Designing an antibody Fv against cytidine deaminase

Our target is cytidine deaminase, the enzyme that converts cytidine to uridine.

Its sequence is: MTESDRKTPIDALFDAAGSVRERAHAPYSRFRVGAAVIDETGALHTGCNVENAAYPEGICAEAAAIAAMVASGGRRIRAIAVIGSGAAMTTPCGGCRQRIREFADADTRIHLHDPATDSRHSLSLEELLPLAFGPANLKDEIR

Our starting binder is this antibody Fv: VH: EVQLQESGTELVKPGASVKISCKASGYIDPYDAMHWVKQRPEQGLEWIGYIRAANGITKYNEKFKVKATLTADQSSSTAYMQLNSLTSEDSAVYFCKRQDSDKRYLDYWGQGTTLTVSS VL: DIELTQSPSSLSASLGGKVTITCKASQDIGSIDGWYQHKPGKGPRLLIHYTSKLVPGIPSRFRGSGSGRDYSFSISNLEGGDIATYYCLQAFLHPTFGGGTKLEIK

Computed backbone of the complex, before any changes:
Amino acid sequence: MTESDRKTPIDALFDAAGSVRERAHAPYSRFRVGAAVIDETGALHTGCNVENAAYPEGICAEAAAIAAMVASGGRRIRAIAVIGSGAAMTTPCGGCRQRIREFADADTRIHLHDPATDSRHSLSLEELLPLAFGPANLKDEIR
Amino acid sequence: EVQLQESGTELVKPGASVKISCKASGYIDPYDAMHWVKQRPEQGLEWIGYIRAANGITKYNEKFKVKATLTADQSSSTAYMQLNSLTSEDSAVYFCKRQDSDKRYLDYWGQGTTLTVSS
Amino acid sequence: DIELTQSPSSLSASLGGKVTITCKASQDIGSIDGWYQHKPGKGPRLLIHYTSKLVPGIPSRFRGSGSGRDYSFSISNLEGGDIATYYCLQAFLHPTFGGGTKLEIK
């Protein structure tokens, strides 16, 4: 199984996102999402959504993966994959696009899977969140 | 300002081990990775692996996983690479490098350590 | 591992001229993480990061561009100090360098 077991880096990213998705806590929506982040050193971090009975207190998969990255010492998102459990392609919600932006650049790749066509898509953060508010907007020279 | 100072040139016999050091001066975020890179003439640059001093997390190029062991001493701001069972293939210049996690243009390299493995 | 095929492996060009070096990745990497200048006896020097972002203090005659799998680096108005070997670097999961380009100036 040597050739069939060999993974590309993108395969590894999607496999990690898919695997962690299965551990999601989503009893209210039944919609499980997994995310995998590659940080600036090439290290891989994962997270899944964690719903809450008080709905505003839920944590999206992307936020969980970013938290894991930061806790491990990673500071930049080199790439991220997001995989949902529905029939349509799952993309990050608006809030999570902003959370990704904090650690990423306009050209950062967001990797998505379309289950209808069994195809992978690579989009830039700029395509998903044009004209984003970012750290440069808070640059303050007064102090 | 950050400077990385490597240990000096090494001449060693086949089968021996060597430990190369890389000491940082100036402020260093202990969570930033310290990388090691091998250079042989005409073969270019190869990434060996990294260590994060604060938590001991390492990652290795599979090619070097048995050959190299990375350690760090956060209190002295020093990273180490031990190379085992030396052969002539290990004769090379070895660099440590660190890139700032936020300001990515801040990229620091040691001066290089020349290792010569000779009978 | 992602292979970076860097072309050409060596170049000769005239003072004041322009050269272009390419780096092709074995898969879509979104960005090239760095272009480095390396001179004997010194550590490599980062010139451009994240495809096209010039390091502060590096002259604008150094330029980078590209996307997907295909990346380019150019030097305009060549000077004698540009004699060096140049490398591309990507850091998707496992950092790898291009094979290098030796630049000579006549």

Numbering runs sequentially along each chain. Binder residues carry VH or VL, and unprefixed residues belong to the target. Every structure and outcome here is a computed prediction, with no experiment behind it.

The site includes a nonpolar patch around P9, I10 and I38, an acidic turn at D39 and E40, a stretch from S72 to R78 rich in arginine, and a loop bearing D105 and D107. At the start, VH faces the acidic turn and S72 through R76, while VL covers the nonpolar patch, R78 and the D105 loop.

Does our first trial, VH D102→R + VL A91→N, compromise recognition of the target? No, predicted recognition improves. VH D102 only grazes R76, whereas the arginine lies against R75, hydrogen-bonds through its own backbone to R76, and reaches the backbone of E102. VL A91 makes scant contact, but the asparagine hydrogen-bonds to the E40 backbone while its main chain engages R78.

Nearby, VH Q99 picks up E40, although VH R52, VH K59 and VH S101 give up hydrogen bonds. Longer polar side chains plausibly bridge gaps, but we cannot divide the credit between the changes. Both go forward in our best design so far, the incumbent.

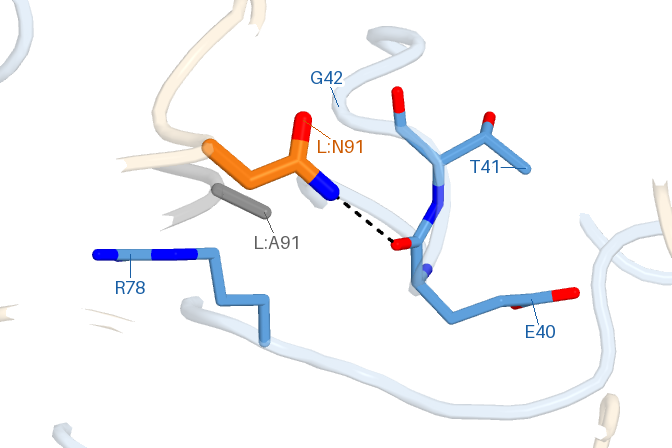
VL A91→N is shown near E40, T41, G42 and R78, with the old side chain gray, the new one orange and target residues blue. These views use one predicted model apiece and draw its polar contacts as dashes; the discussion ignores those that don't recur across predictions.

Is VH Y31→D predicted to strengthen or weaken binding? Neither; predicted binding stays about the same. The tyrosine rests against G73 and R75. The aspartate lets go of G73 but forms a salt bridge with R75, and VH R52 regains its hydrogen bond to T41. The new polar contacts seem to repay the lost ring and no more, so we keep the tyrosine.

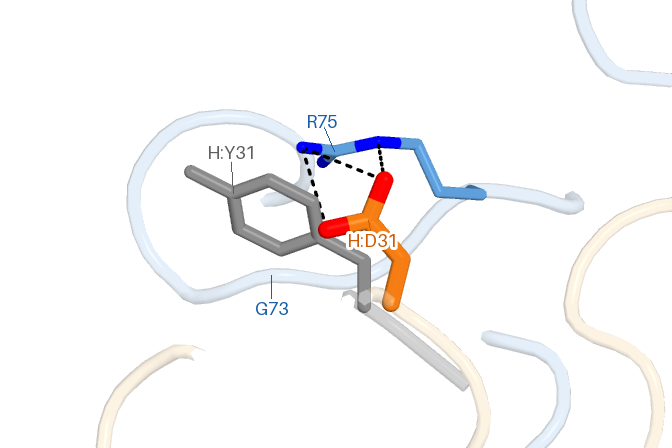
VH Y31→D is shown beside target residues G73 and R75.

Where does VL D33→L + VL Y50→M land relative to the incumbent? Far below it in the predictions. In the incumbent, VL D33 pairs with R78 and VL Y50 leans on D107. The variant has no reliable placement on the target, so we can reason only from those old contacts. Leucine cannot balance an arginine's charge, and methionine lacks the flat ring; either loss, or both, could be responsible.

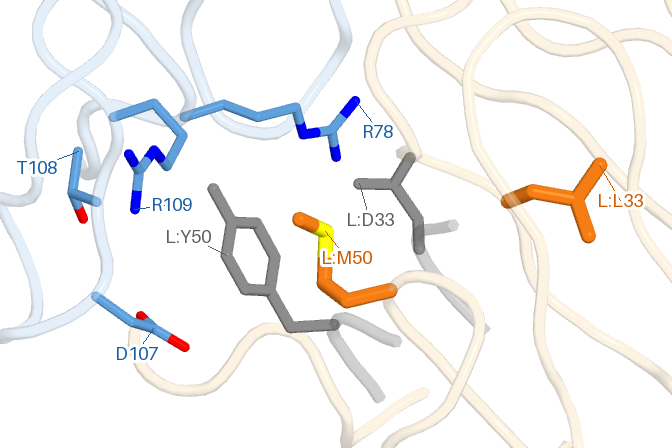
VL D33→L + VL Y50→M is shown with R78, D107, T108 and R109.

For binding, is VH D100→V an upgrade or a downgrade? Neither; it is a predicted sideways move. The aspartate hydrogen-bonds to R76 through its backbone, and the valine makes no lasting contact. VH R102 loses contacts with R75 and R76 while VH S101 gains them with E40, which suggests a loop settling into an equally serviceable arrangement. The incumbent stays.

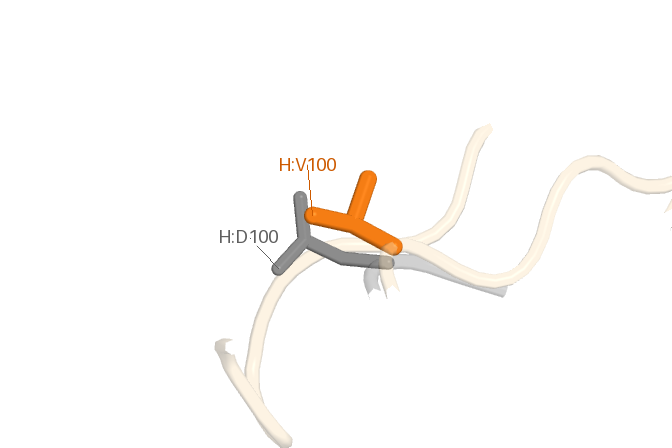
VH D100→V is shown with no target residue close enough to draw.

Does VH S101→D compromise recognition? Yes, predicted recognition is badly compromised. The serine sits against R75, so you might expect an aspartate to make a salt bridge, yet no dependable complex emerges. E40 is also close, and repulsion from it may outweigh any attraction to the arginine.

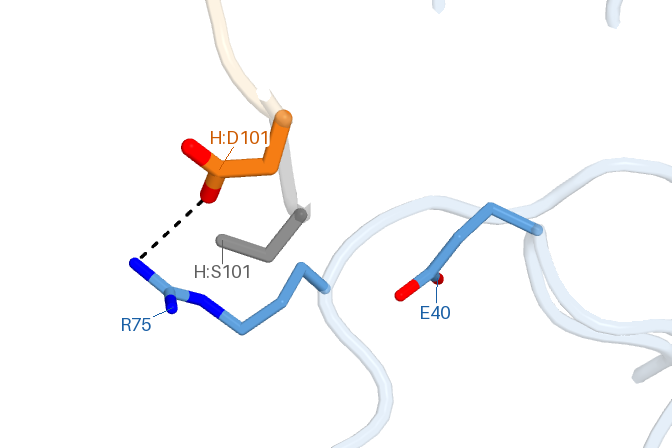
VH S101→D is shown with target residues E40 and R75.

Should we expect VH Y31→L + VH R52→K to strengthen or weaken binding? It is predicted to weaken it greatly. The leucine keeps G73 but loses the tyrosine's contact with R75. VH R52 forms salt bridges with D39 and E40 and hydrogen-bonds to the G73 backbone; the lysine instead finds only the backbone of S72, and VH Q99 loses E40 too. Lysine retains the charge but lacks arginine's broad, branched tip, which may matter here, though this trial cannot separate the changes.

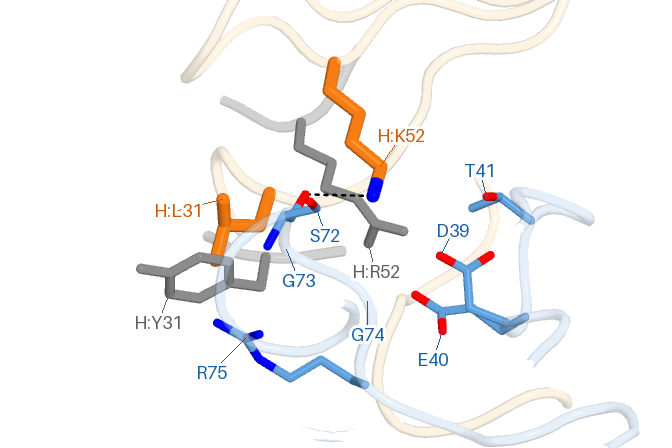
VH Y31→L + VH R52→K is shown with D39, E40, S72, G73 and R75.

Where does VH R102→P + VL D28→P land against the incumbent? Its predicted place is far below. VH R102 engages R75, R76 and E102, while VL D28 merely brushes T8, P9 and I10. With the prolines, the binding arrangement becomes uncertain. Losing the arginine's contacts is a tempting explanation, but proline restricts the backbone and could distort either loop.

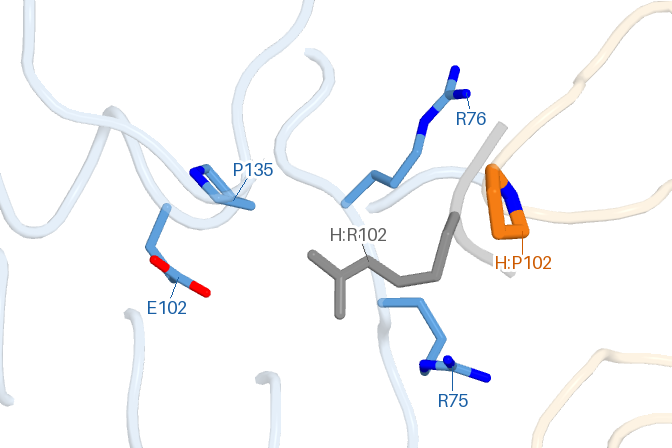
VH R102→P is shown with target residues R75, R76, E102 and P135.

Is VH R52→G an upgrade or a downgrade? A steep downgrade in predicted binding. Glycine has no side chain to pair with D39 and E40 or to reach G73, and the variant finds no convincing fit. Because this change comes alone, we have direct support for keeping the arginine, probably as an anchor on the acidic turn.

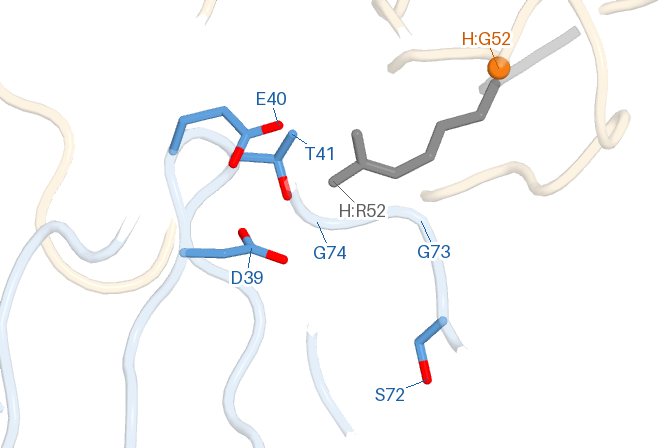
VH R52→G is shown with D39, E40, T41, S72, G73 and G74.

Does VH Q99→K compromise recognition? Yes, severely, according to the prediction. The glutamine lies against E40 and hydrogen-bonds to its backbone. A lysine near a glutamate sounds attractive, but it yields no trustworthy complex. Perhaps the amide's shape and hydrogen bonding count for more here than an opposite charge.

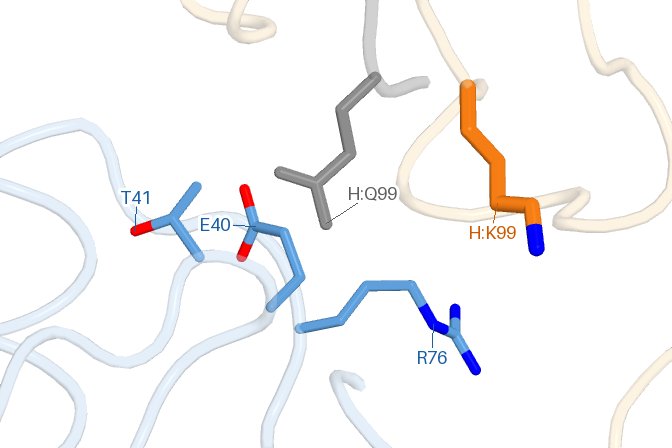
VH Q99→K is shown near E40, T41 and R76.

Is VL F92→R predicted to strengthen or weaken binding? To weaken it sharply. The phenylalanine nestles among P9, I10, L13 and I38 and also touches R78. The variant cannot be placed with confidence, but the likely trouble is a positive charge pushed into a nonpolar patch with a target arginine at its edge.

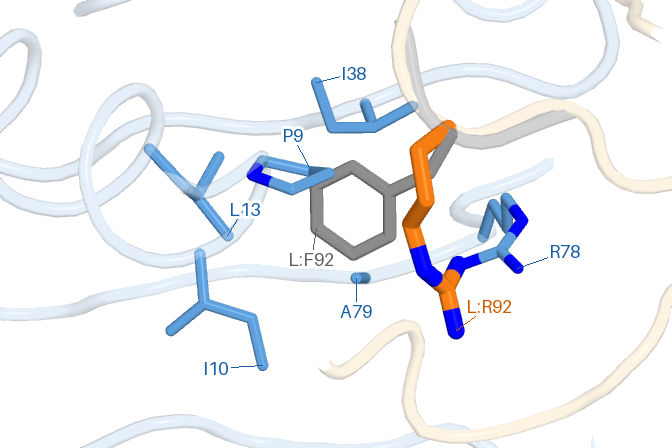
VL F92→R is laid onto the earlier design's pose beside P9, I10, L13, I38, R78 and A79.

Where does VH Y50→P land relative to the incumbent? Far below it, as modelled. The tyrosine both presses against T41 and hydrogen-bonds to it. Proline offers neither an aromatic ring nor a hydroxyl, and it may also disturb the backbone leading to VH R52. With no reliable structure for the variant, we cannot tell these effects apart.

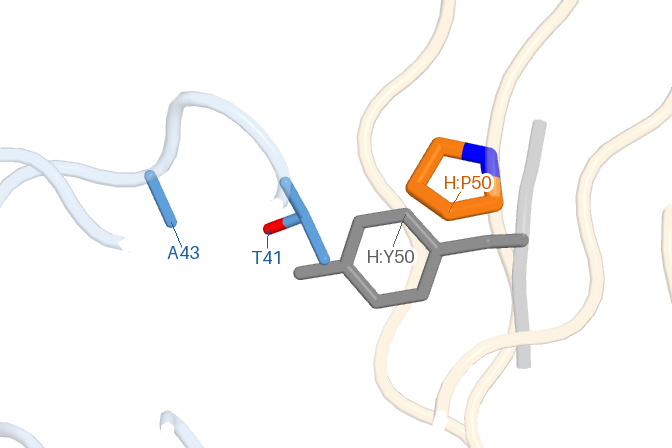
VH Y50→P is shown with target residues T41 and A43.

For binding, is VL F92→M an upgrade or a downgrade? A predicted upgrade. Methionine keeps the ring's contacts with P9, I38 and R78 and drops those with I10 and L13. Meanwhile VL Q27 gains a hydrogen bond to the T8 backbone, and VL Y50 settles against R78. A flexible side chain that remains nonpolar, unlike arginine, may let its neighbours seat better. This variant becomes the incumbent.

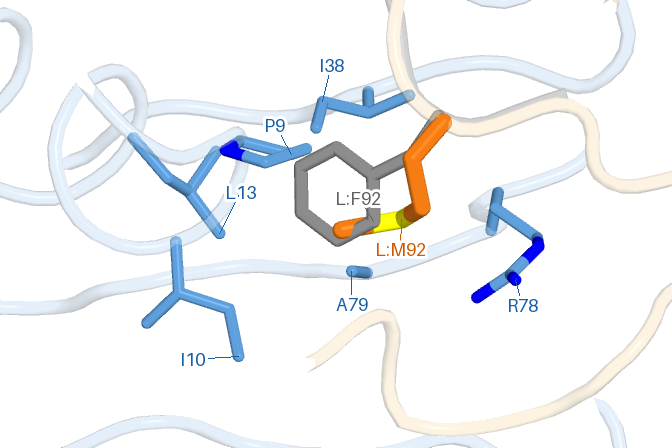
VL F92→M is shown among P9, I10, L13, I38, R78 and A79.

Does VH Q99→D compromise recognition? Yes, computed recognition suffers heavily. The aspartate gains a salt bridge with R76 but abandons the glutamine's hold on E40, and VL Q27 loses its bond to T8. Notice that a new salt bridge guarantees nothing. Both charges have now fared poorly here, which suggests that the position suits a neutral amide. We keep the glutamine.

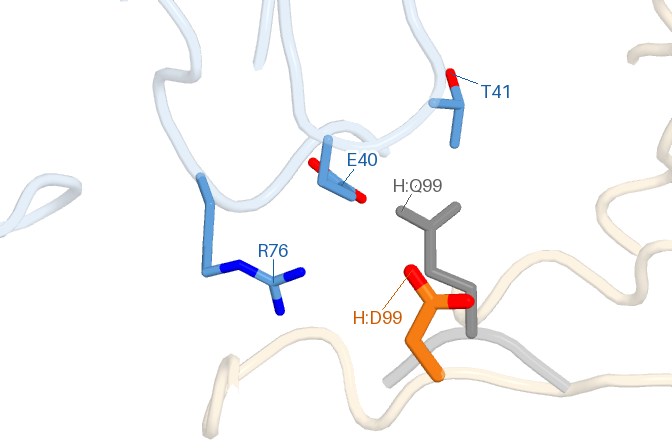
VH Q99→D is shown near E40, T41 and R76.

Is VL G30→D predicted to strengthen or weaken binding? It is predicted to strengthen it. The glycine has no consistent partner, whereas the aspartate forms a salt bridge with R78, rests against R109 and H111, and hydrogen-bonds to H111. Elsewhere VH R102 gains hydrogen bonds to the backbones of R75 and E102, and VL Y50 meets T108, though VL M92 slips off I38 and R78. The benefit probably comes from giving an idle position an acid that complements its basic surroundings. We carry this change forward.

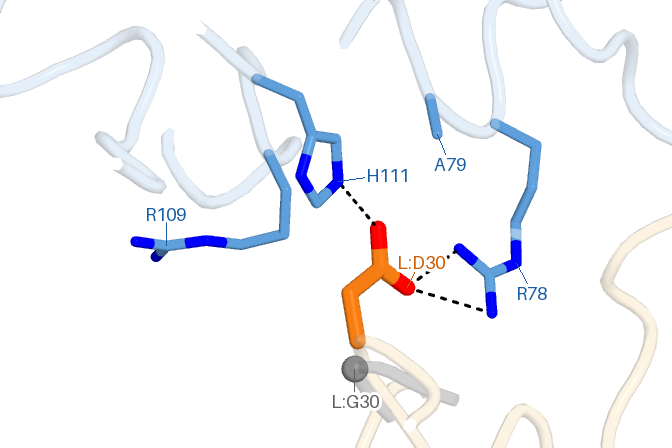
VL G30→D is shown with R78, A79, R109 and H111.

The best design overall therefore combines VH D102→R + VL A91→N + VL F92→M + VL G30→D. It is predicted to be far better than the start, and its interface is modelled with confidence.

Its sequence is: VH: EVQLQESGTELVKPGASVKISCKASGYIDPYDAMHWVKQRPEQGLEWIGYIRAANGITKYNEKFKVKATLTADQSSSTAYMQLNSLTSEDSAVYFCKRQDSRKRYLDYWGQGTTLTVSS VL: DIELTQSPSSLSASLGGKVTITCKASQDIDSIDGWYQHKPGKGPRLLIHYTSKLVPGIPSRFRGSGSGRDYSFSISNLEGGDIATYYCLQNMLHPTFGGGTKLEIK

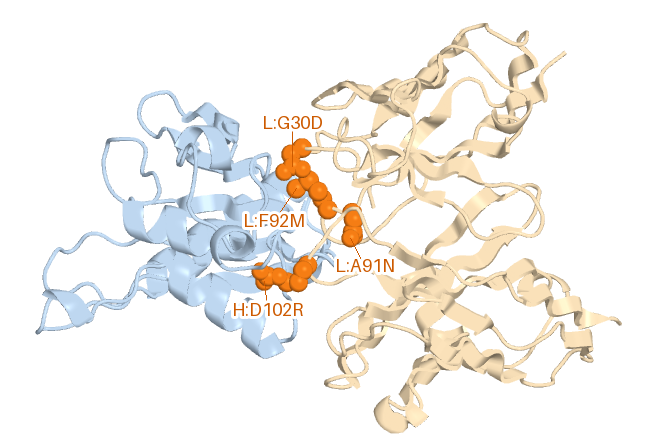
The whole final complex is shown with the target pale blue, the binder pale orange and the side chains that differ from the start as orange spheres.

So what does this target want from a binder? At the acidic turn, the predictions favor arginine at VH 52 for D39 and E40, tyrosine at VH 50 for T41, and neutral glutamine at VH 99 for the E40 backbone. They favor VH R102, stretching past R75 to E102, together with VL N91 at E40, though these were introduced only as a pair. Around R78 they favor aspartate at VL 30 and, again on joint evidence, keeping VL D33 and VL Y50. On the P9 patch they prefer a flexible nonpolar side chain at VL 92.

VH 31 tolerates aspartate and VH 100 tolerates valine, without gain. The predictions argue against either charge at VH 99, an acid in place of VH S101, arginine at VL 92, stripping the side chain from VH 52, and prolines where they were tried. Above all, they favor a charge only where it suits the whole neighbourhood, since one oppositely charged residue nearby is not enough.